User: The target is the copper chaperone PCu(A)C from Actinomycetes, and the binder is a 75-residue minibinder.

Target sequence: MQFRHALIAAAAALSLAACGTASAPAAAPGASSSPRPSGPALSITDPWVKTAAKGMSAAFGTLTNTSGQDITVLSASTPVSPMVELHETVEDGGKSVMRAKDGGFVVPAGGTLELKPGGNHIMLMGLKEPVLPGAEVSFSLALAGGGTMEFTAVGKDFAGANETYQPGHGG

Starting binder: QHELTAPEAYDMVIRLLRSFARETDDEFLRDYFRRMARRAAAGKRAGRSTAALLRLIQMVIDNLETYPDVFPAAQ

Predicted structure:
Amino acid sequence: MQFRHALIAAAAALSLAACGTASAPAAAPGASSSPRPSGPALSITDPWVKTAAKGMSAAFGTLTNTSGQDITVLSASTPVSPMVELHETVEDGGKSVMRAKDGGFVVPAGGTLELKPGGNHIMLMGLKEPVLPGAEVSFSLALAGGGTMEFTAVGKDFAGANETYQPGHGG
Amino acid sequence: QHELTAPEAYDMVIRLLRSFARETDDEFLRDYFRRMARRAAAGKRAGRSTAALLRLIQMVIDNLETYPDVFPAAQ
């Protein structure tokens, strides 16, 4: 696999050829205007984010919907990553395939949706800073119908300081 | 004398990313390389700098380097 070597070579060539022109990337604000309390309708249990020094990581936990209607999570955001996707794992041709979840995550009325390694998850790409063990990482979920749900996930690296949670560890 | 213009640098990176998309048999990476090529093409059309292009390249390198580690318990 030579992709990294080719990209590193391309970056080196560009650094030599293109000295000194800086343009700031535009920041894109996108705040929803109506903060709601995270009522009992949608909540998350044991939210955690895999530690990572850079690049990709993922966030996990169990979403619970106590309302009488399905709740759809359309997107997620976090200050630590410019590129966040909702992913699912599906069977395609007898193989498990990870892909972006078109239409978002649906948490059934009165039910749960588990986000776990090898399953549904929130993918973080292009981390702006490391996620360290014990770090508190803020997330905001945008819901169908215009609301949001905010939560804080904990960076996990090792068991030891706190007991490790394993989503779906029903023994 | 070896200087590339910003559009030429973007074109080089776009071609490289599209080549990677054709070469990989990993469906996620294929889609990822295509998305990054489209992002580079958009940056070229917007007249973005080579510094912005280098940041995009570095993001791709970092993501490729960490992609196998997203699910460490599966190793």
């Amino acid at each position: 696999m030579q992709f990294r070597h080719a990209l590193i070579a391309a970056a080196a060539a560009l650094s030599l050829a293109a000295c000194g022109t800086a343009s700031a990337p535009a920041a894109a604000p996108g705040a929803s205007s109506s903060p709601r309390p995270s009522g009992p309708a949608l909540s998350i249990t044991d939210p955690w984010v895999k530690t990572a020094a850079k690049g990709m990581s993922a966030a996990f936990g169990t979403l619970t919907n106590t309302s009488g209607q399905d709740i759809t999570v359309l997107s997620a955001s976090t200050p630590v990553s410019p590129m966040v996707e909702l992913h699912e794992t599906v069977e395609d041709g007898g193989k498990s395939v990870m892909r972006a979840k078109d239409g978002g995550f649906v948490v059934p009325a009165g039910g749960t949706l588990e986000l776990k390694p090898g399953g549904n998850h929130i993918m973080l790409m292009g981390l702006k800073e490391p996620v360290l063990p014990g770090a508190e990482v803020s997330f905001s979920l945008a819901l169908a119908g215009g609301g949001t749900m905010e939560f804080t996930a904990v960076g996990k690296d090792f068991a030891g300081a706190n007991e490790t949670y394993q989503p779906g560890h029903g023994g | 004398q070896h200087e590339l213009t910003a559009p030429e640098a973007y074109d080089m990176v776009i071609r490289l990313l599209r080549s990677f998309a054709r070469e990989t048999d990993d469906e996620f990476l294929r889609d990822y390389f295509r998305r990054m090529a489209r992002r580079a093409a958009a940056g070229k059309r917007a007249g973005r700098s080579t510094a912005a292009l280098l940041r995009l390249i570095q993001m791709v390198i970092d993501n490729l380097e960490t992609y196998p580690d997203v699910f460490p318990a599966a190793q």

What does the site look like?

Model: One part is a largely hydrophobic target helix carrying F3, L7, A11 and L14. The other is a methionine-rich surface of strands and loops, including M56, M83, M98 and M125, along with the charged K54 and E85. All structures and binding effects discussed here are predicted by computation, and none is measured. Each trial is compared with the reference, the best design up to that point.

User: What does the binder mutation F71N do?

Model: Predicted affinity is much higher, and this variant becomes the reference. In a binder loop, F71 lies against target M98 and H121, while N71 keeps only M98. Nearby, binder T66, V70 and A73 gain contacts with target M56, S57 and S96, respectively. A smaller, polar side chain may let this stretch settle closer to the target.

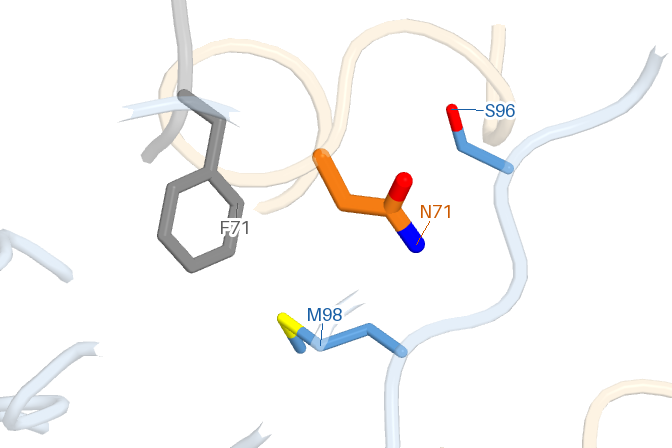
F71N near target S96 and M98, with the old side chain in gray overlaid on the new pose, the new one in orange and target residues in blue. Here and below, any dashes link polar atoms that lie close in one sampled model; a bond that most other predictions lack is treated as absent in the text.

User: With N71 in place, how does F28T fare?

Model: It is expected to hurt badly, so F28 stays. From the binder's second helix, the ring reaches target M56, H87, M98 and M125. Threonine retains only M98, adding a hydrogen bond to its backbone. Some contacts form elsewhere, but binder D62 loses its salt bridge to target K54. Threonine is probably too small to cover this methionine-rich patch.

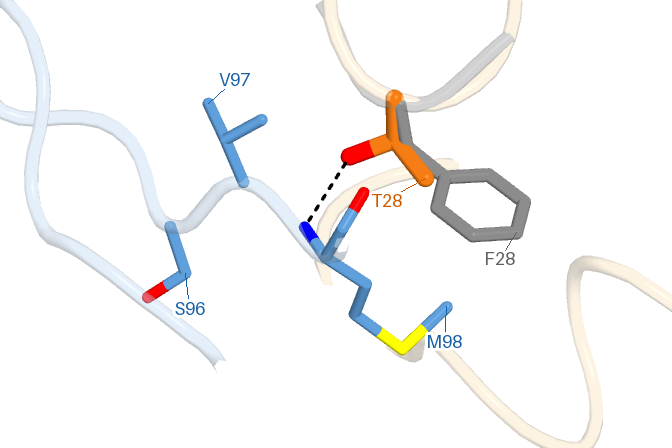
F28T beside target S96, V97 and M98, with the old binder laid onto the new pose.

User: What about N71Y?

Model: This mutation is predicted to be very damaging, and N71 is kept. Where asparagine meets only target M98, tyrosine also reaches S96 and V97 and hydrogen-bonds to the M98 backbone. Binder A73, however, loses target S96. Despite its own added contacts, the ring may disturb how the loop sits.

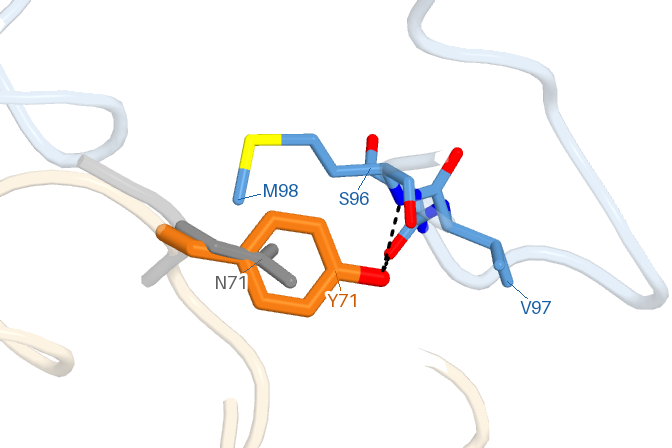
N71Y with target S96, V97 and M98.

User: And D62L?

Model: Predicted affinity is far lower, so the reference stands. D62, in the binder's third helix, rests against target K54 and forms a salt bridge with it. Leucine cannot pair with that charge, a plausible cause, though the variant's pose is too uncertain to describe its contacts.

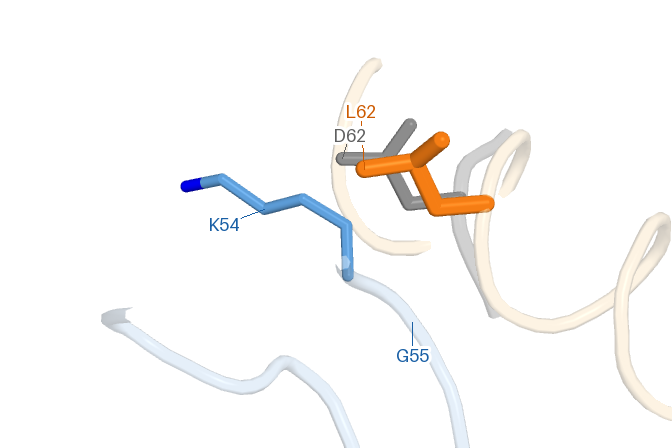
D62L with target K54 and G55.

User: What happens with L54F?

Model: It is predicted to be tolerated, with no real gain, and L54 remains. This third-helix leucine lies against target A11 and L14, whereas phenylalanine keeps only A11. Either hydrophobic side chain seems adequate beside the target helix.

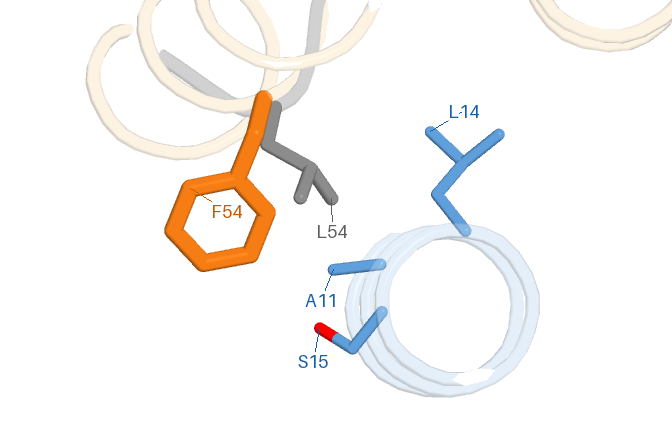
L54F beside target A11, L14 and S15.

User: How does L29G compare?

Model: It is predicted to be very harmful and is dropped. Neither residue has a lasting target contact, so the interface does not explain the result. Glycine might destabilize the binder's second helix, which also carries F28.

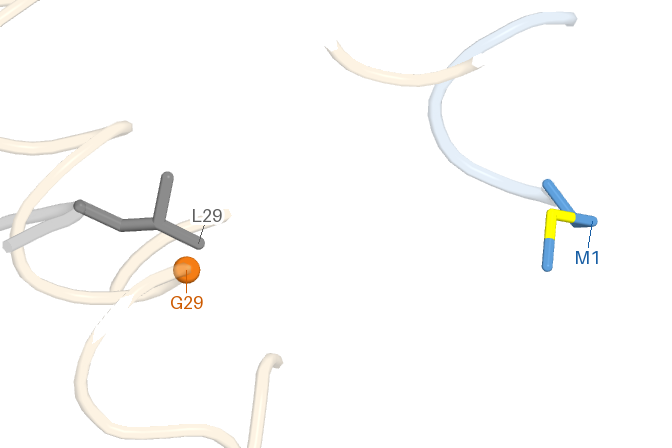
L29G shown with target M1.

User: What does R35K do?

Model: It is expected to help, and K35 joins N71 in the reference. Arginine at this second-helix position forms a salt bridge with target E85. Lysine preserves the bridge and also rests against target M83, suggesting that its slimmer chain fits the methionine while still delivering a positive charge.

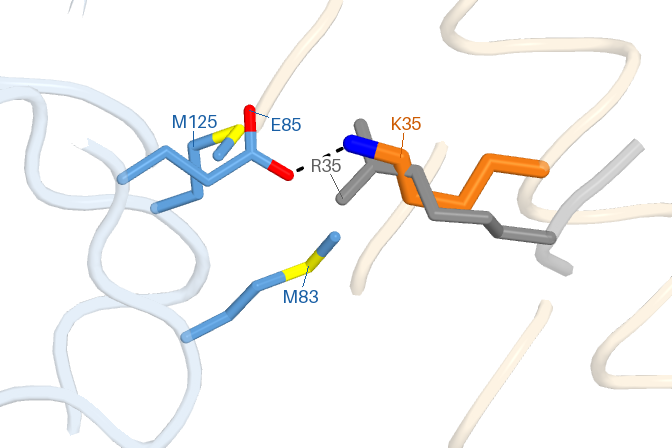
R35K with target M83, E85 and M125.

User: On that background, what about E3V?

Model: Predicted affinity is about the same, so E3 is retained. In a loop near the binder's N-terminus, glutamate contacts target A17, while valine has no consistent partner. Binder D31 also comes near the similarly charged target E85. The A17 contact appears to matter little.

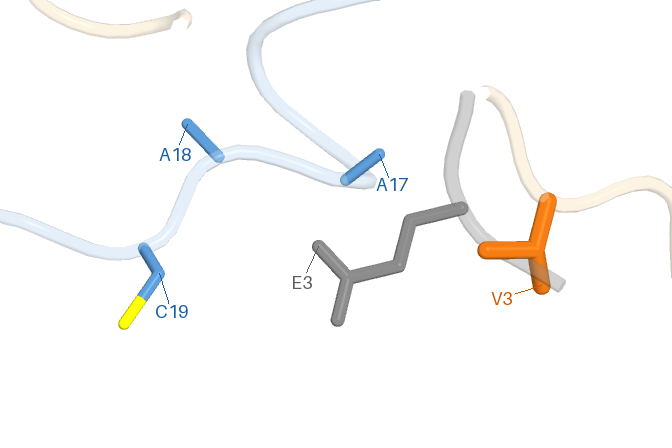
E3V with target A17, A18 and C19.

User: And N71V?

Model: This is expected to hurt greatly, and N71 stays. Asparagine sits against target M98, but valine only grazes it. Since phenylalanine and tyrosine also fare much worse than asparagine, the loop may need a side chain that is both compact and polar, or benefit from the backbone shapes asparagine allows.

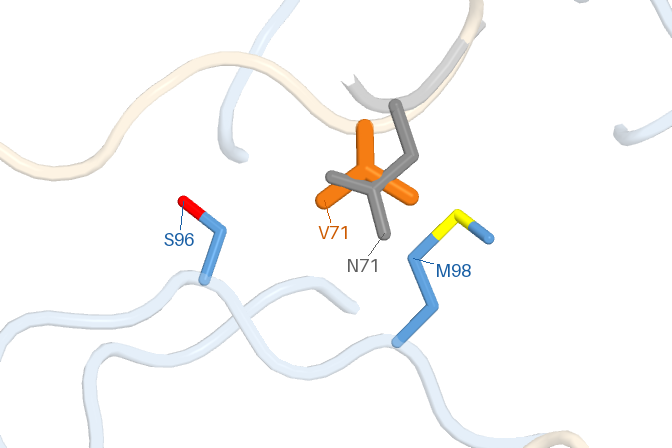
N71V near target S96 and M98.

User: How does the T66E trial turn out?

Model: The mutation is predicted to be severely damaging and is set aside. From the third helix, T66 nestles against target K54, G55 and M56 and hydrogen-bonds to the M56 backbone. The glutamate variant cannot be placed reliably. A longer, charged side chain probably fits poorly so close to the target loop, even with a lysine nearby.

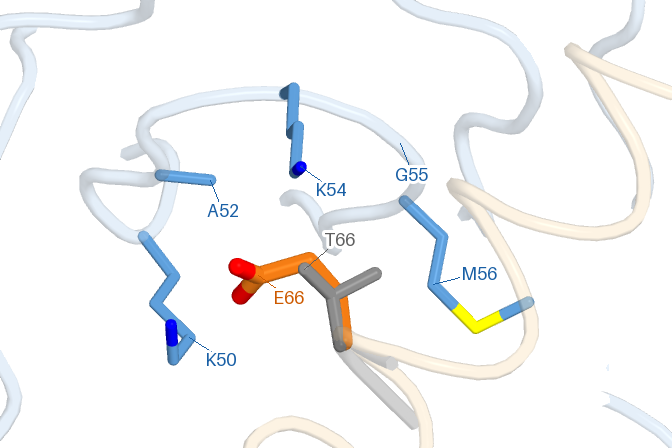
T66E with target K50, A52, K54, G55 and M56.

User: What about E23N?

Model: It is predicted to be harmless but no improvement, leaving the reference unchanged. In the binder's first helix, E23 brushes target Q2 and F3, and asparagine brushes only F3. Binder M12 also loses target L14, apparently at little cost. Position 23 seems peripheral.

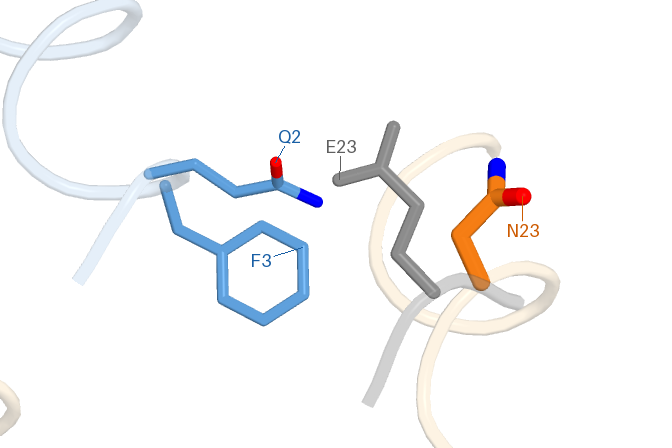
E23N beside target Q2 and F3.

User: What is the effect of N63Y?

Model: Predicted affinity is much lower, so tyrosine is not adopted. N63, in the third helix, lies against target M56 and M125 and hydrogen-bonds to the backbone of G126. No dependable pose emerges with tyrosine, so it is only an inference that the ring is too bulky for this space.

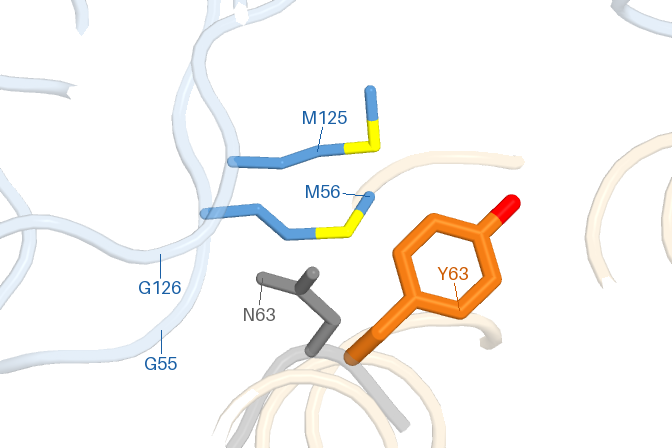
N63Y with target G55, M56, M125 and G126.

User: And R55A?

Model: It is expected neither to help nor to hurt, and R55 stays. In the reference, this third-helix arginine holds no persistent contact with the target, and alanine makes none either. The long, charged side chain seems dispensable.

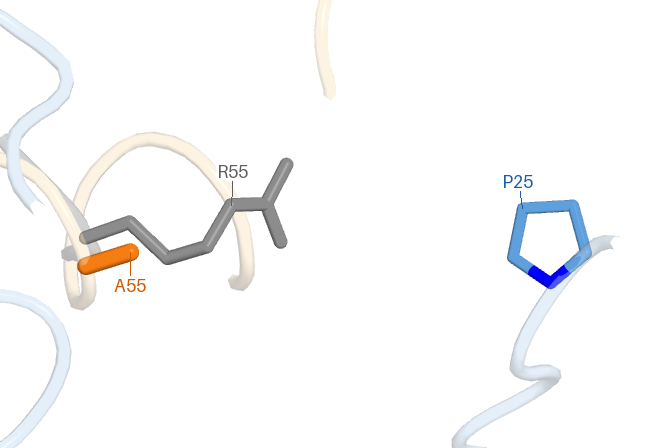
R55A shown with target P25.

User: How does T50F fare?

Model: It is predicted to be tolerated, without benefit, and is not carried forward. T50, in the third helix, only skims target A18, whereas phenylalanine rests against it. Binder L4 gains target A17 while binder M12 loses target L14, so the changes may offset each other or simply matter little.

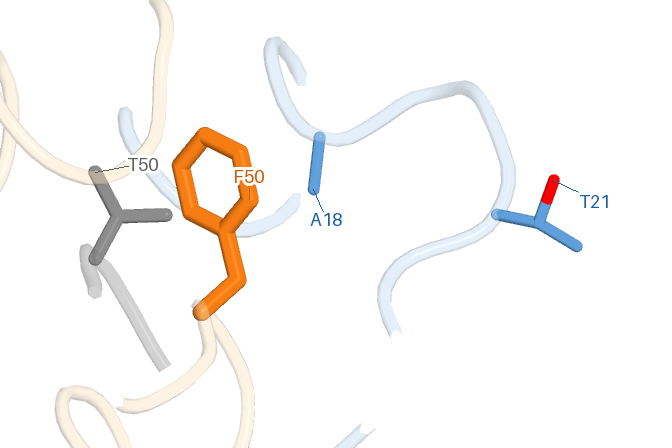
T50F near target A18 and T21.

User: What does N63D do?

Model: It is predicted to be advantageous and enters the reference. Aspartate keeps asparagine's contacts with target M56 and M125 and a hydrogen bond to the G126 backbone, and adds G55. Binder F28 also gains target M123, and binder Y32 gains target M56. Unlike tyrosine, aspartate preserves the size that seems to fit here. Its charge may suit the neighborhood of target K54, although it shows no salt bridge.

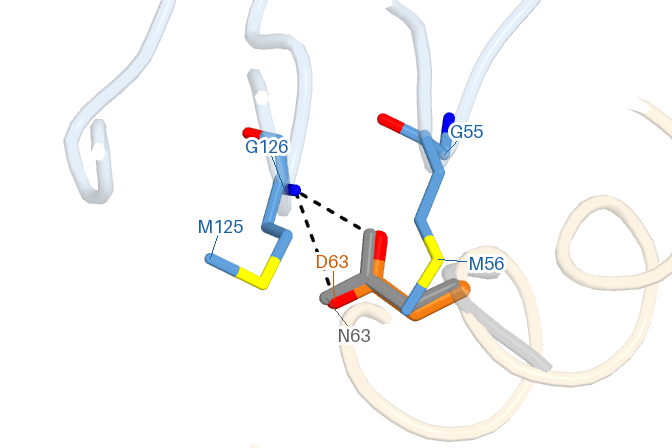
N63D with target G55, M56, M125 and G126.

User: Which design is best overall?

Model: It is R35K+N63D+F71N, whose predicted affinity is far higher than the starting binder's.

Final binder: QHELTAPEAYDMVIRLLRSFARETDDEFLRDYFRKMARRAAAGKRAGRSTAALLRLIQMVIDDLETYPDVNPAAQ

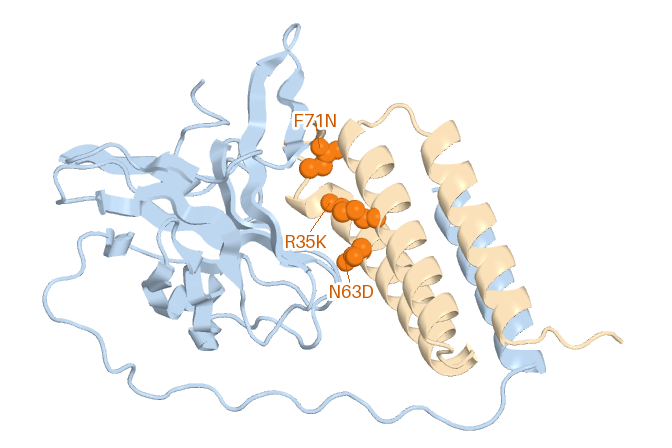
The whole final complex, with the target in pale blue, the binder in pale orange and the side chains changed by R35K+N63D+F71N as orange spheres.

User: What does this target want from a binder?

Model: The predictions favor a large hydrophobic side chain, as in binder F28, against target M56, H87 and M98. They also favor compact polar residues: binder D63 and T66 hydrogen-bonding to the target's loop backbone, and N71 in the binder's own loop. Complementary charges complete this surface, with binder D62 facing target K54 and binder K35, preferred over arginine, facing target E85 and M83.

Hydrophobic binder residues including F20, L54, I57 and I61 cover the target helix in the model, though of these only L54 is varied. Binder positions 3, 23, 50, 54 and 55 accept the substitutions tried with little predicted effect.

The predictions argue against threonine at binder position 28, glycine at 29, leucine in place of the charge at 62, a bulky ring at 63, glutamate at 66, and aromatic residues or valine at 71. At 63, 66 and 71, they favor a close polar fit over a larger side chain.